# A minibinder against a cytosolic protein from Granulibacter bethesdensis

Target sequence (possibly one domain of the protein): MHPFRTRPEMSTAPTLLHIISPEDWQNALKEGCYAPPGLEREGFIHLCTPEQLSFVLRLHYPDQDGLLLLSLSADDLSALLRWEVSEPDQPPFPHLYGALRTDHVLSIRPVTPQDRV

Starting binder, 66 residues: GKSPEEVERERLRAILREALEEGDPYAEVARALLKVLDAAEDLPPKEKDRLWKELVEEYIEEYFEQ

Structure prediction before any mutation:
């Protein structure tokens, strides 16, 4: 009997990323959520895909170091996630329309020089 | 004297500060980790342990220790 073939679980949910300062991350951990001033002003938190990370770092953080990178699951955030064109000639960027709960962060690491190339 | 944990934190800070002073190619990682070490004292114990294990131990070992 040929067993019904099950595909390996292919994660189709992209990992999404957010750049944050250590100070803001510490405050977010104390509060259980991250709600930066841009959330109130714009209505959403800026995220990016791994493929967009170097572009974001070069455009918005060219002279800032000592940053951390949060990894997030698009599936966990899907109810608040919109993909919107934010930069000319770039694919849409993921925007999170709400505060980020710290228990939705999958992992954290420092931003490295390799991330910027 | 100092607790074993305090001694280890001071050792890790010295490694990271040396990387900054010498202009290590990974200086920005060292700066992020120093800021994390400074901030971790105010966190609940569970979050402090997680942050130390996932962020500090792994990345200091990878980039700054042999």
């Amino acid at each position: 009997m040929h067993p019904f073939r099950t595909r390996p679980e292919m994660s189709t949910a992209p990992t999404l990323l957010h750049i944050i300062s250590p100070e803001d991350w510490q405050n977010a951990l104390k509060e259980g959520c991250y709600a930066p001033p841009g959330l109130e002003r714009e209505g959403f938190i800026h995220l990016c895909t791994p493929e967009q990370l170097s572009f974001v770092l070069r455009l918005h953080y060219p002279d800032q170091d000592g940053l951390l990178l949060l990894s997030l699951s698009a599936d966990d955030l899907s109810a608040l996630l919109r993909w919107e064109v934010s930069e000319p000639d770039q694919p849409p960027f993921p925007h999170l329309y709400g505060a980020l709960r710290t228990d939705h962060v999958l992992s954290i690491r420092p931003v490295t020089p390799q991330d910027r190339v | 004297g100092k607790s074993p944990e305090e001694v280890e934190r001071e050792r890790l800070r010295a490694i990271l500060r040396e990387a900054l002073e010498e202009g290590d190619p990974y200086a920005e990682v060292a700066r992020a980790l120093l800021k994390v070490l400074d901030a971790a004292e105010d966190l609940p114990p569970k979050e402090k342990d997680r942050l130390w294990k996932e962020l500090v131990e792994e990345y200091i070992e990878e980039y700054f220790e042999q």

The site combined a strand carrying target R109 and P110, the nearby P113 and R116, a loop at D65 and G66, and a helix bearing P22 and Q26. The binder laid its helix 2 across this surface and rested helix 3 against the strand.

Every structure and outcome here came from a computed prediction of the interface, and none was measured. Each step mutated the reference, meaning the best design so far, and was judged against it.

## Step 1: D42E and L55Y

D42E and L55Y together gave a predicted loss. In helix 3, L55 had rested on target R109 and P110, whereas tyrosine met I108 instead. Loop residue 42 gave up its salt bridge to target K30, and binder A39 lost a backbone hydrogen bond to target Q26. Either mutation could have been responsible.

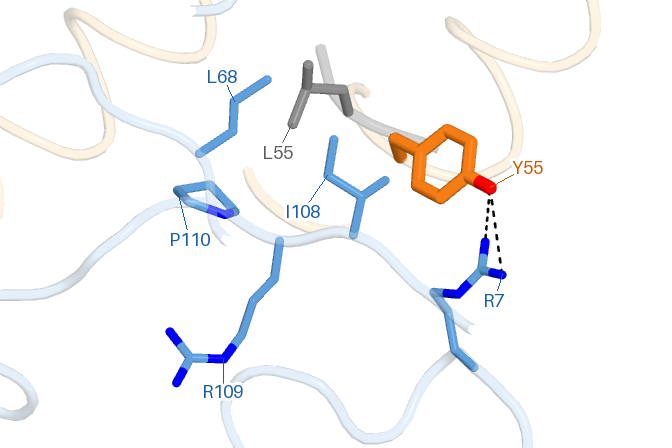
L55Y, with the old side chain in gray, the new one in orange, and target residues including I108, R109 and P110 in blue. These views use one predicted model apiece and draw its polar contacts as dashes; only those that persist from model to model count as bonds in the text.

## Step 2: E28D and D42N

A large predicted loss followed E28D and D42N. From helix 2, E28 had formed a salt bridge with target R116 and touched D65 and P113. Aspartate kept only P113, perhaps because it carried the same charge on a shorter arm. N42 traded the bridge to target K30 for a backbone hydrogen bond to Q26, and the whole binder sat differently.

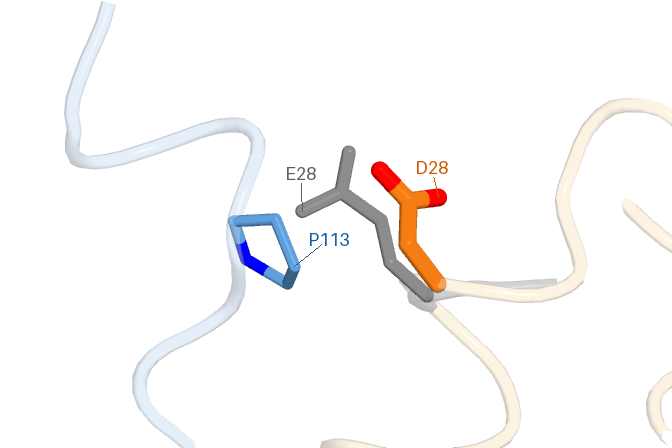
E28D beside target P113, with the old binder laid onto the new pose.

## Step 3: A39L and Y59W

A39L with Y59W left predicted binding about level, and the starting design remained the reference. L39 in helix 2 added contacts with target P22 and E23, and W59 in helix 3 added target T112, but binder D42 lost its bridge to target K30. Covering more surface brought no net benefit.

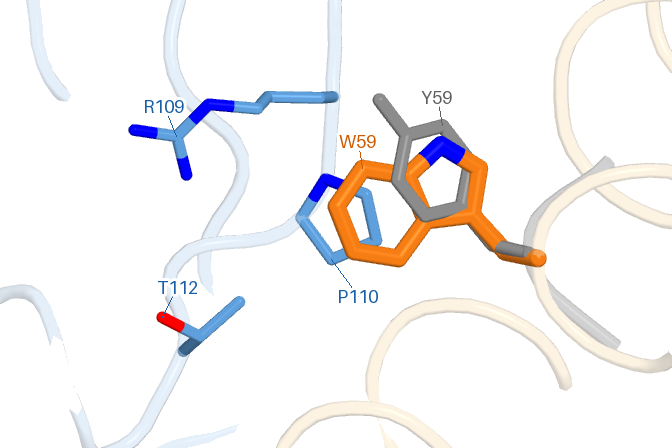
Y59W with target R109, P110 and T112.

## Step 4: E47L and R50P

E47L and R50P, both in helix 3, produced a predicted gain and entered the reference. E47 had only grazed target L29, while leucine settled against it, a plausible nonpolar match. Position 50 made no lasting target contact in either form. Binder L55 also picked up target L68 and I108, although the bridge from binder D42 to target K30 disappeared. Neither mutation was tested alone.

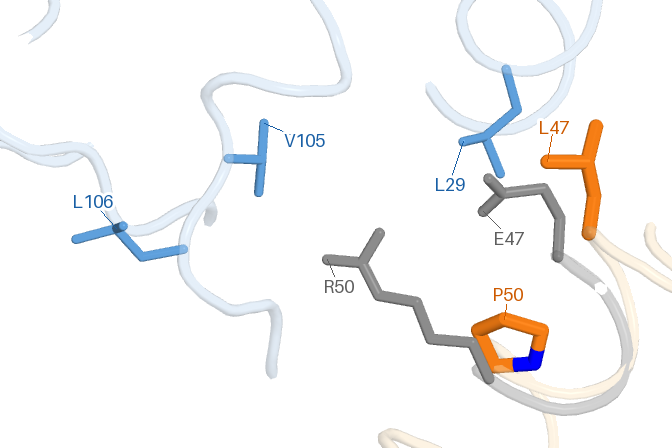
E47L and R50P with target L29, V105 and L106.

## Step 5: K35R

K35R brought a predicted gain and was carried forward. Lysine in helix 2 had simply leaned on target P22. Arginine kept that contact and added a salt bridge to target E23 and hydrogen bonds to the backbone of D65 and G66. Its guanidinium group, with several hydrogen-bond donors, probably tied these two parts of the site together.

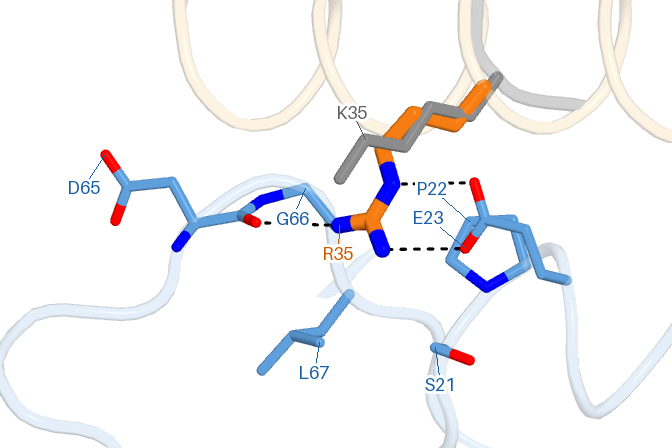
K35R among target P22, E23, D65 and G66.

## Step 6: Y26P

The result of Y26P was a predicted loss. The loop tyrosine had lain against target P113 and Q114, hydrogen bonding to the latter, and proline retained only P113. Binder E28 also shifted its packing from target T112, P113 and R116 to V111, suggesting that the smaller, stiffer residue disturbed its neighbors.

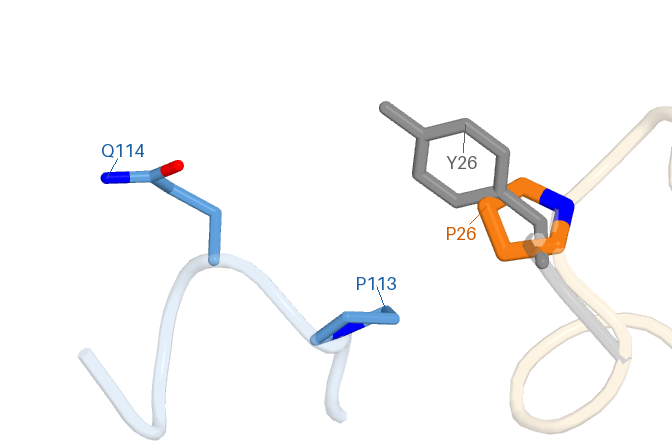
Y26P next to target P113 and Q114.

## Step 7: E28L and A40S

Combining E28L and A40S in helix 2 led to a large predicted loss. The binder could no longer be placed reliably, so its new contacts were unknown. A40 had scarcely met target Q26, while E28 had paired with target R116, making the removal of that charge the likelier cause.

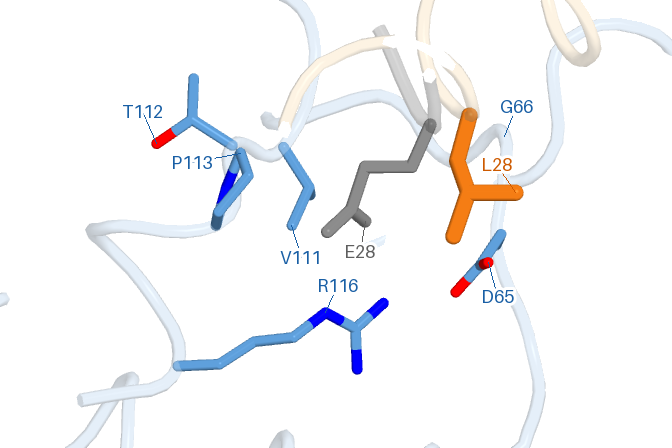
E28L laid onto the earlier pose, near target D65, T112, P113 and R116.

## Step 8: V36M

V36M came out as a predicted loss. Methionine in helix 2 touched target P22 and L68 just as valine had, but binder L55 lost its own contact with target L68. The compact valine may have left more room for both helices to reach that leucine.

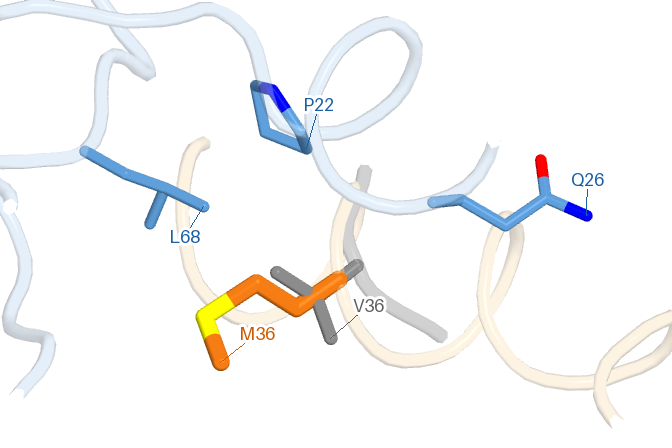
V36M with target P22, Q26 and L68.

## Step 9: Y26F and R35A

Y26F paired with R35A gave a predicted loss. Without the hydroxyl, F26 kept target P113 but lost Q114 and its hydrogen bond. A35 still touched target P22, but the links to E23, D65 and G66 were gone. Both mutations removed polar contacts, and their costs could not be separated.

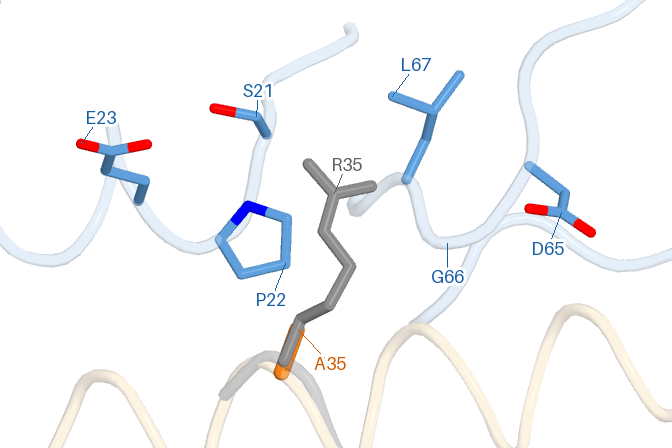
R35A facing target P22, E23, D65 and G66.

## Step 10: E28Q and V36A

With E28Q and V36A, the predicted loss was large. No dependable arrangement of the complex emerged. Glutamine lacked the charge for a salt bridge to target R116, and alanine offered less nonpolar surface to target P22 and L68, so helix 2 may have loosened at two points.

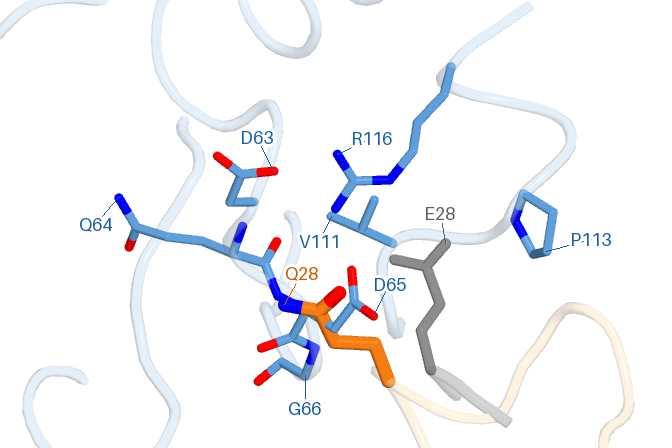
E28Q laid onto the earlier pose, near target D65, P113 and R116.

## Step 11: R35M

R35M alone caused a large predicted loss. Methionine preserved the contact with target P22 but could neither pair with E23 nor donate hydrogen bonds to D65 and G66. This pointed to arginine's polar tip as its valuable part. The contacts did not explain why methionine fared worse than the alanine variant in step 9.

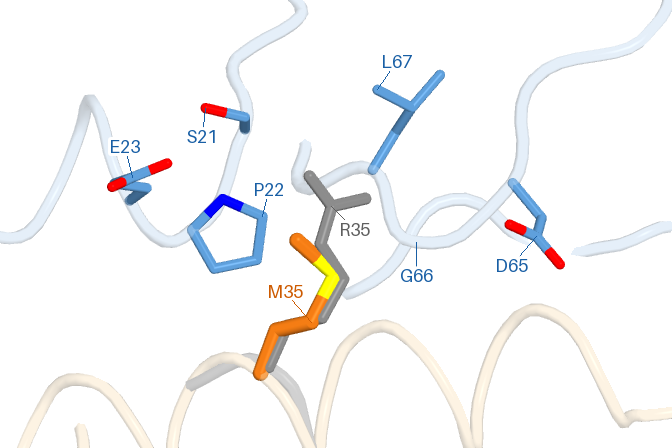
R35M beside target P22, E23, D65 and G66.

## Step 12: P25M and L43N

Two loop mutations, P25M and L43N, yielded a predicted loss. Position 25 only brushed target P113 before and after. L43 had lain against target Q26 and K30, contacts that the polar asparagine largely gave up. Binder E28 and L55 also lost some packing, which new contacts from binder L51 to target S107 and I108 apparently did not offset.

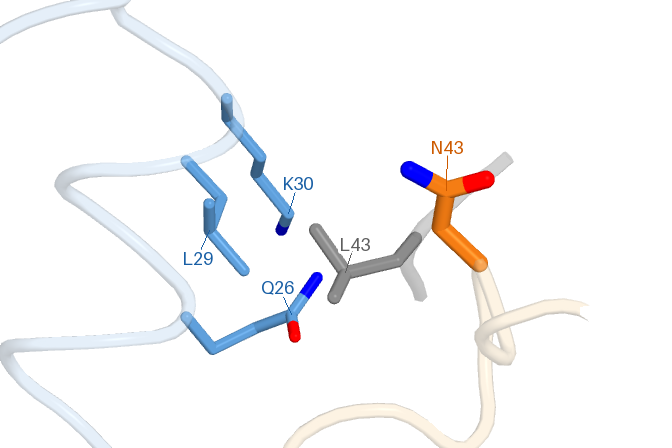
L43N with target Q26, L29 and K30.

## Step 13: A32R and L51G

A32R and L51G resulted in a large predicted loss. The binder's placement became uncertain. A32 in helix 2 had sat against target G66, where arginine probably had little room. Glycine removed the side chain that had met target L29 and may also have destabilized helix 3.

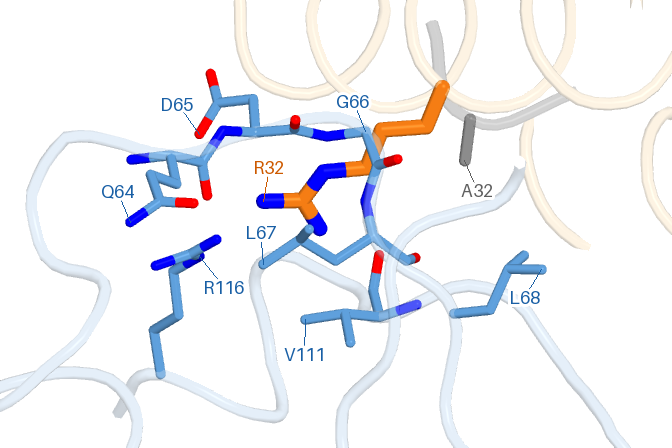
A32R laid onto the earlier pose, near target D65, G66 and L68.

## Step 14: P25E and E28K

The predicted loss from P25E and E28K was large. No reliable bound position was found. P25 had been peripheral, whereas lysine at 28 put a positive charge where glutamate had paired with target R116. Repulsion was plausible, though the failures of other variants at 28 suggested that losing the bridge could have sufficed.

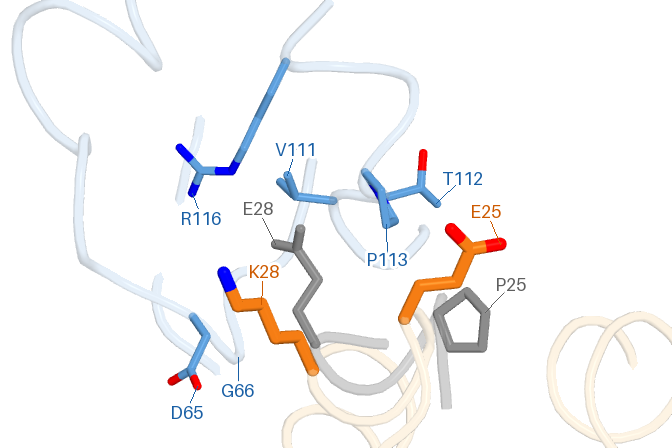
E28K and P25E with target D65, T112, P113 and R116.

## Step 15: Y63Q

Y63Q in helix 3 produced a large predicted loss. Tyrosine had only skimmed target T112 and glutamine made no lasting contact, so direct contacts explained little. Elsewhere, binder E28, L55 and Y59 lost packing against target R116, L68 and R109, respectively. The ring may have braced the binder's own structure.

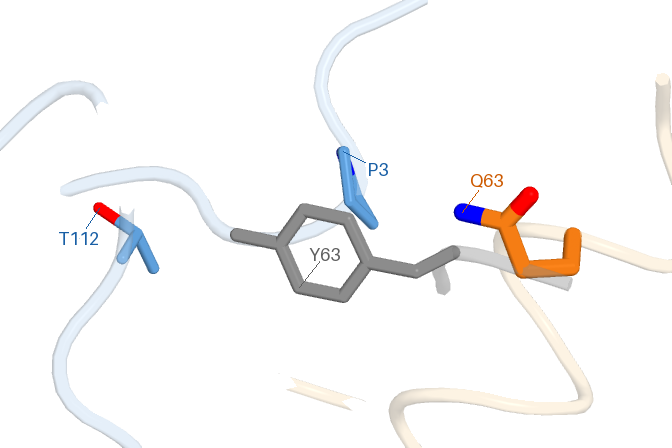
Y63Q with target P3 and T112.

## Step 16: P50R and L55F

P50R and L55F delivered a predicted gain, and both joined the reference. F55 kept target I108 and R109 and exchanged L68 for P110, a proline that could suit an aromatic ring. The restored R50 hardly reached target P3, but removing proline may have steadied helix 3. The credit could not be divided, and the similar tyrosine at 55 had accompanied a loss in step 1, in a different background.

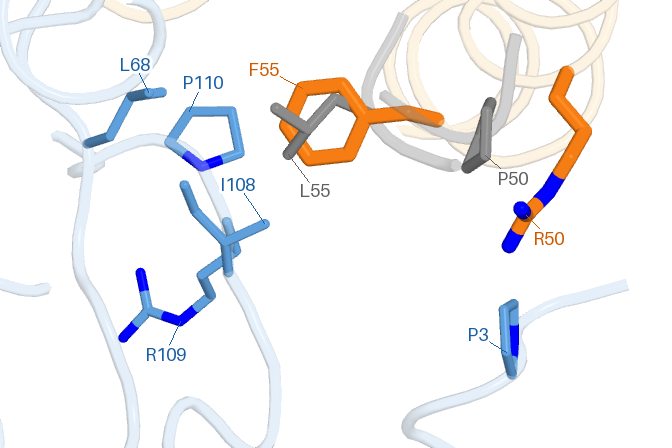
L55F and P50R with target P3, L68, I108, R109 and P110.

## Step 17: A39L

On its own, A39L gave a large predicted loss. Leucine kept target E23 and Q26, adding P22 and a backbone hydrogen bond to Q26. However, binder R35 lost its hydrogen bond to target D65, and binder E28 lost packing against target T112 and R116. The extra bulk may have nudged helix 2. Its tolerance in step 3 could have reflected the accompanying Y59W, or the absence of R35 at that stage.

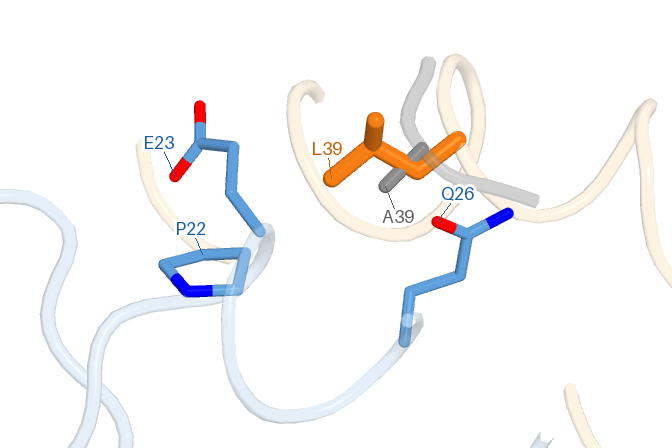
A39L against target P22, E23 and Q26.

## Step 18: V29P

A large predicted loss came with V29P. Valine had covered target P110 and T112, and the variant could not be positioned with confidence. Proline, which lacks a backbone NH, may have distorted helix 2 right beside binder E28.

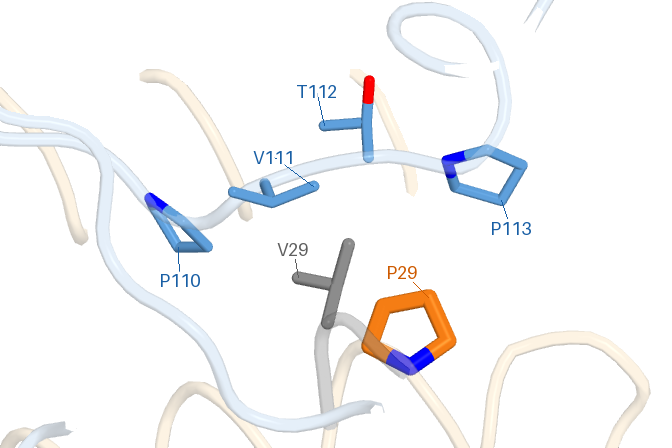
V29P with target P110, V111, T112 and P113.

## The final design

The best design came from step 16. It differed from the start by K35R, E47L and L55F, and showed a large predicted gain over it. Its confidently modelled interface also included a salt bridge from binder E58 to target R5.

Final sequence: GKSPEEVERERLRAILREALEEGDPYAEVARALLRVLDAAEDLPPKLKDRLWKEFVEEYIEEYFEQ

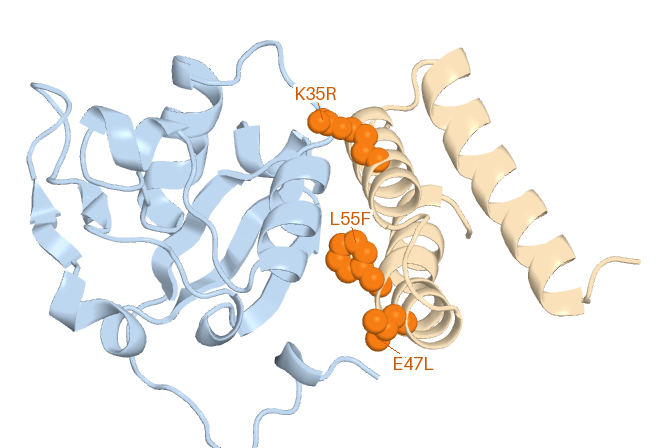
The final complex, with the target in pale blue, the binder in pale orange, and side chains that differ from the start as orange spheres.

## What this target wanted from a binder

The predictions favored two charged anchors on helix 2. Arginine at 35, which linked target E23 to the D65 and G66 backbone, had the clearest support. Glutamate at 28 paired with target R116, and every replacement accompanied a large predicted loss, though always alongside a second mutation. Binder R31 added a bridge to target D65 but was never varied.

Around these anchors, the predictions favored compact nonpolar side chains at binder V29, A32, V36 and A39. On helix 3, aromatic F55 and Y59 covered the target strand around R109 and P110. Binder Y26 and Y63 appeared worth keeping, while the case for L47 was weaker, since it was not among the final contacts.

The predictions disfavored removing either anchor's charge, adding bulk at 36 or 39 (and probably 32) once R35 was present, and placing proline at 26 or 29. Extra contacts at one position did not pay when the anchors lost some of theirs.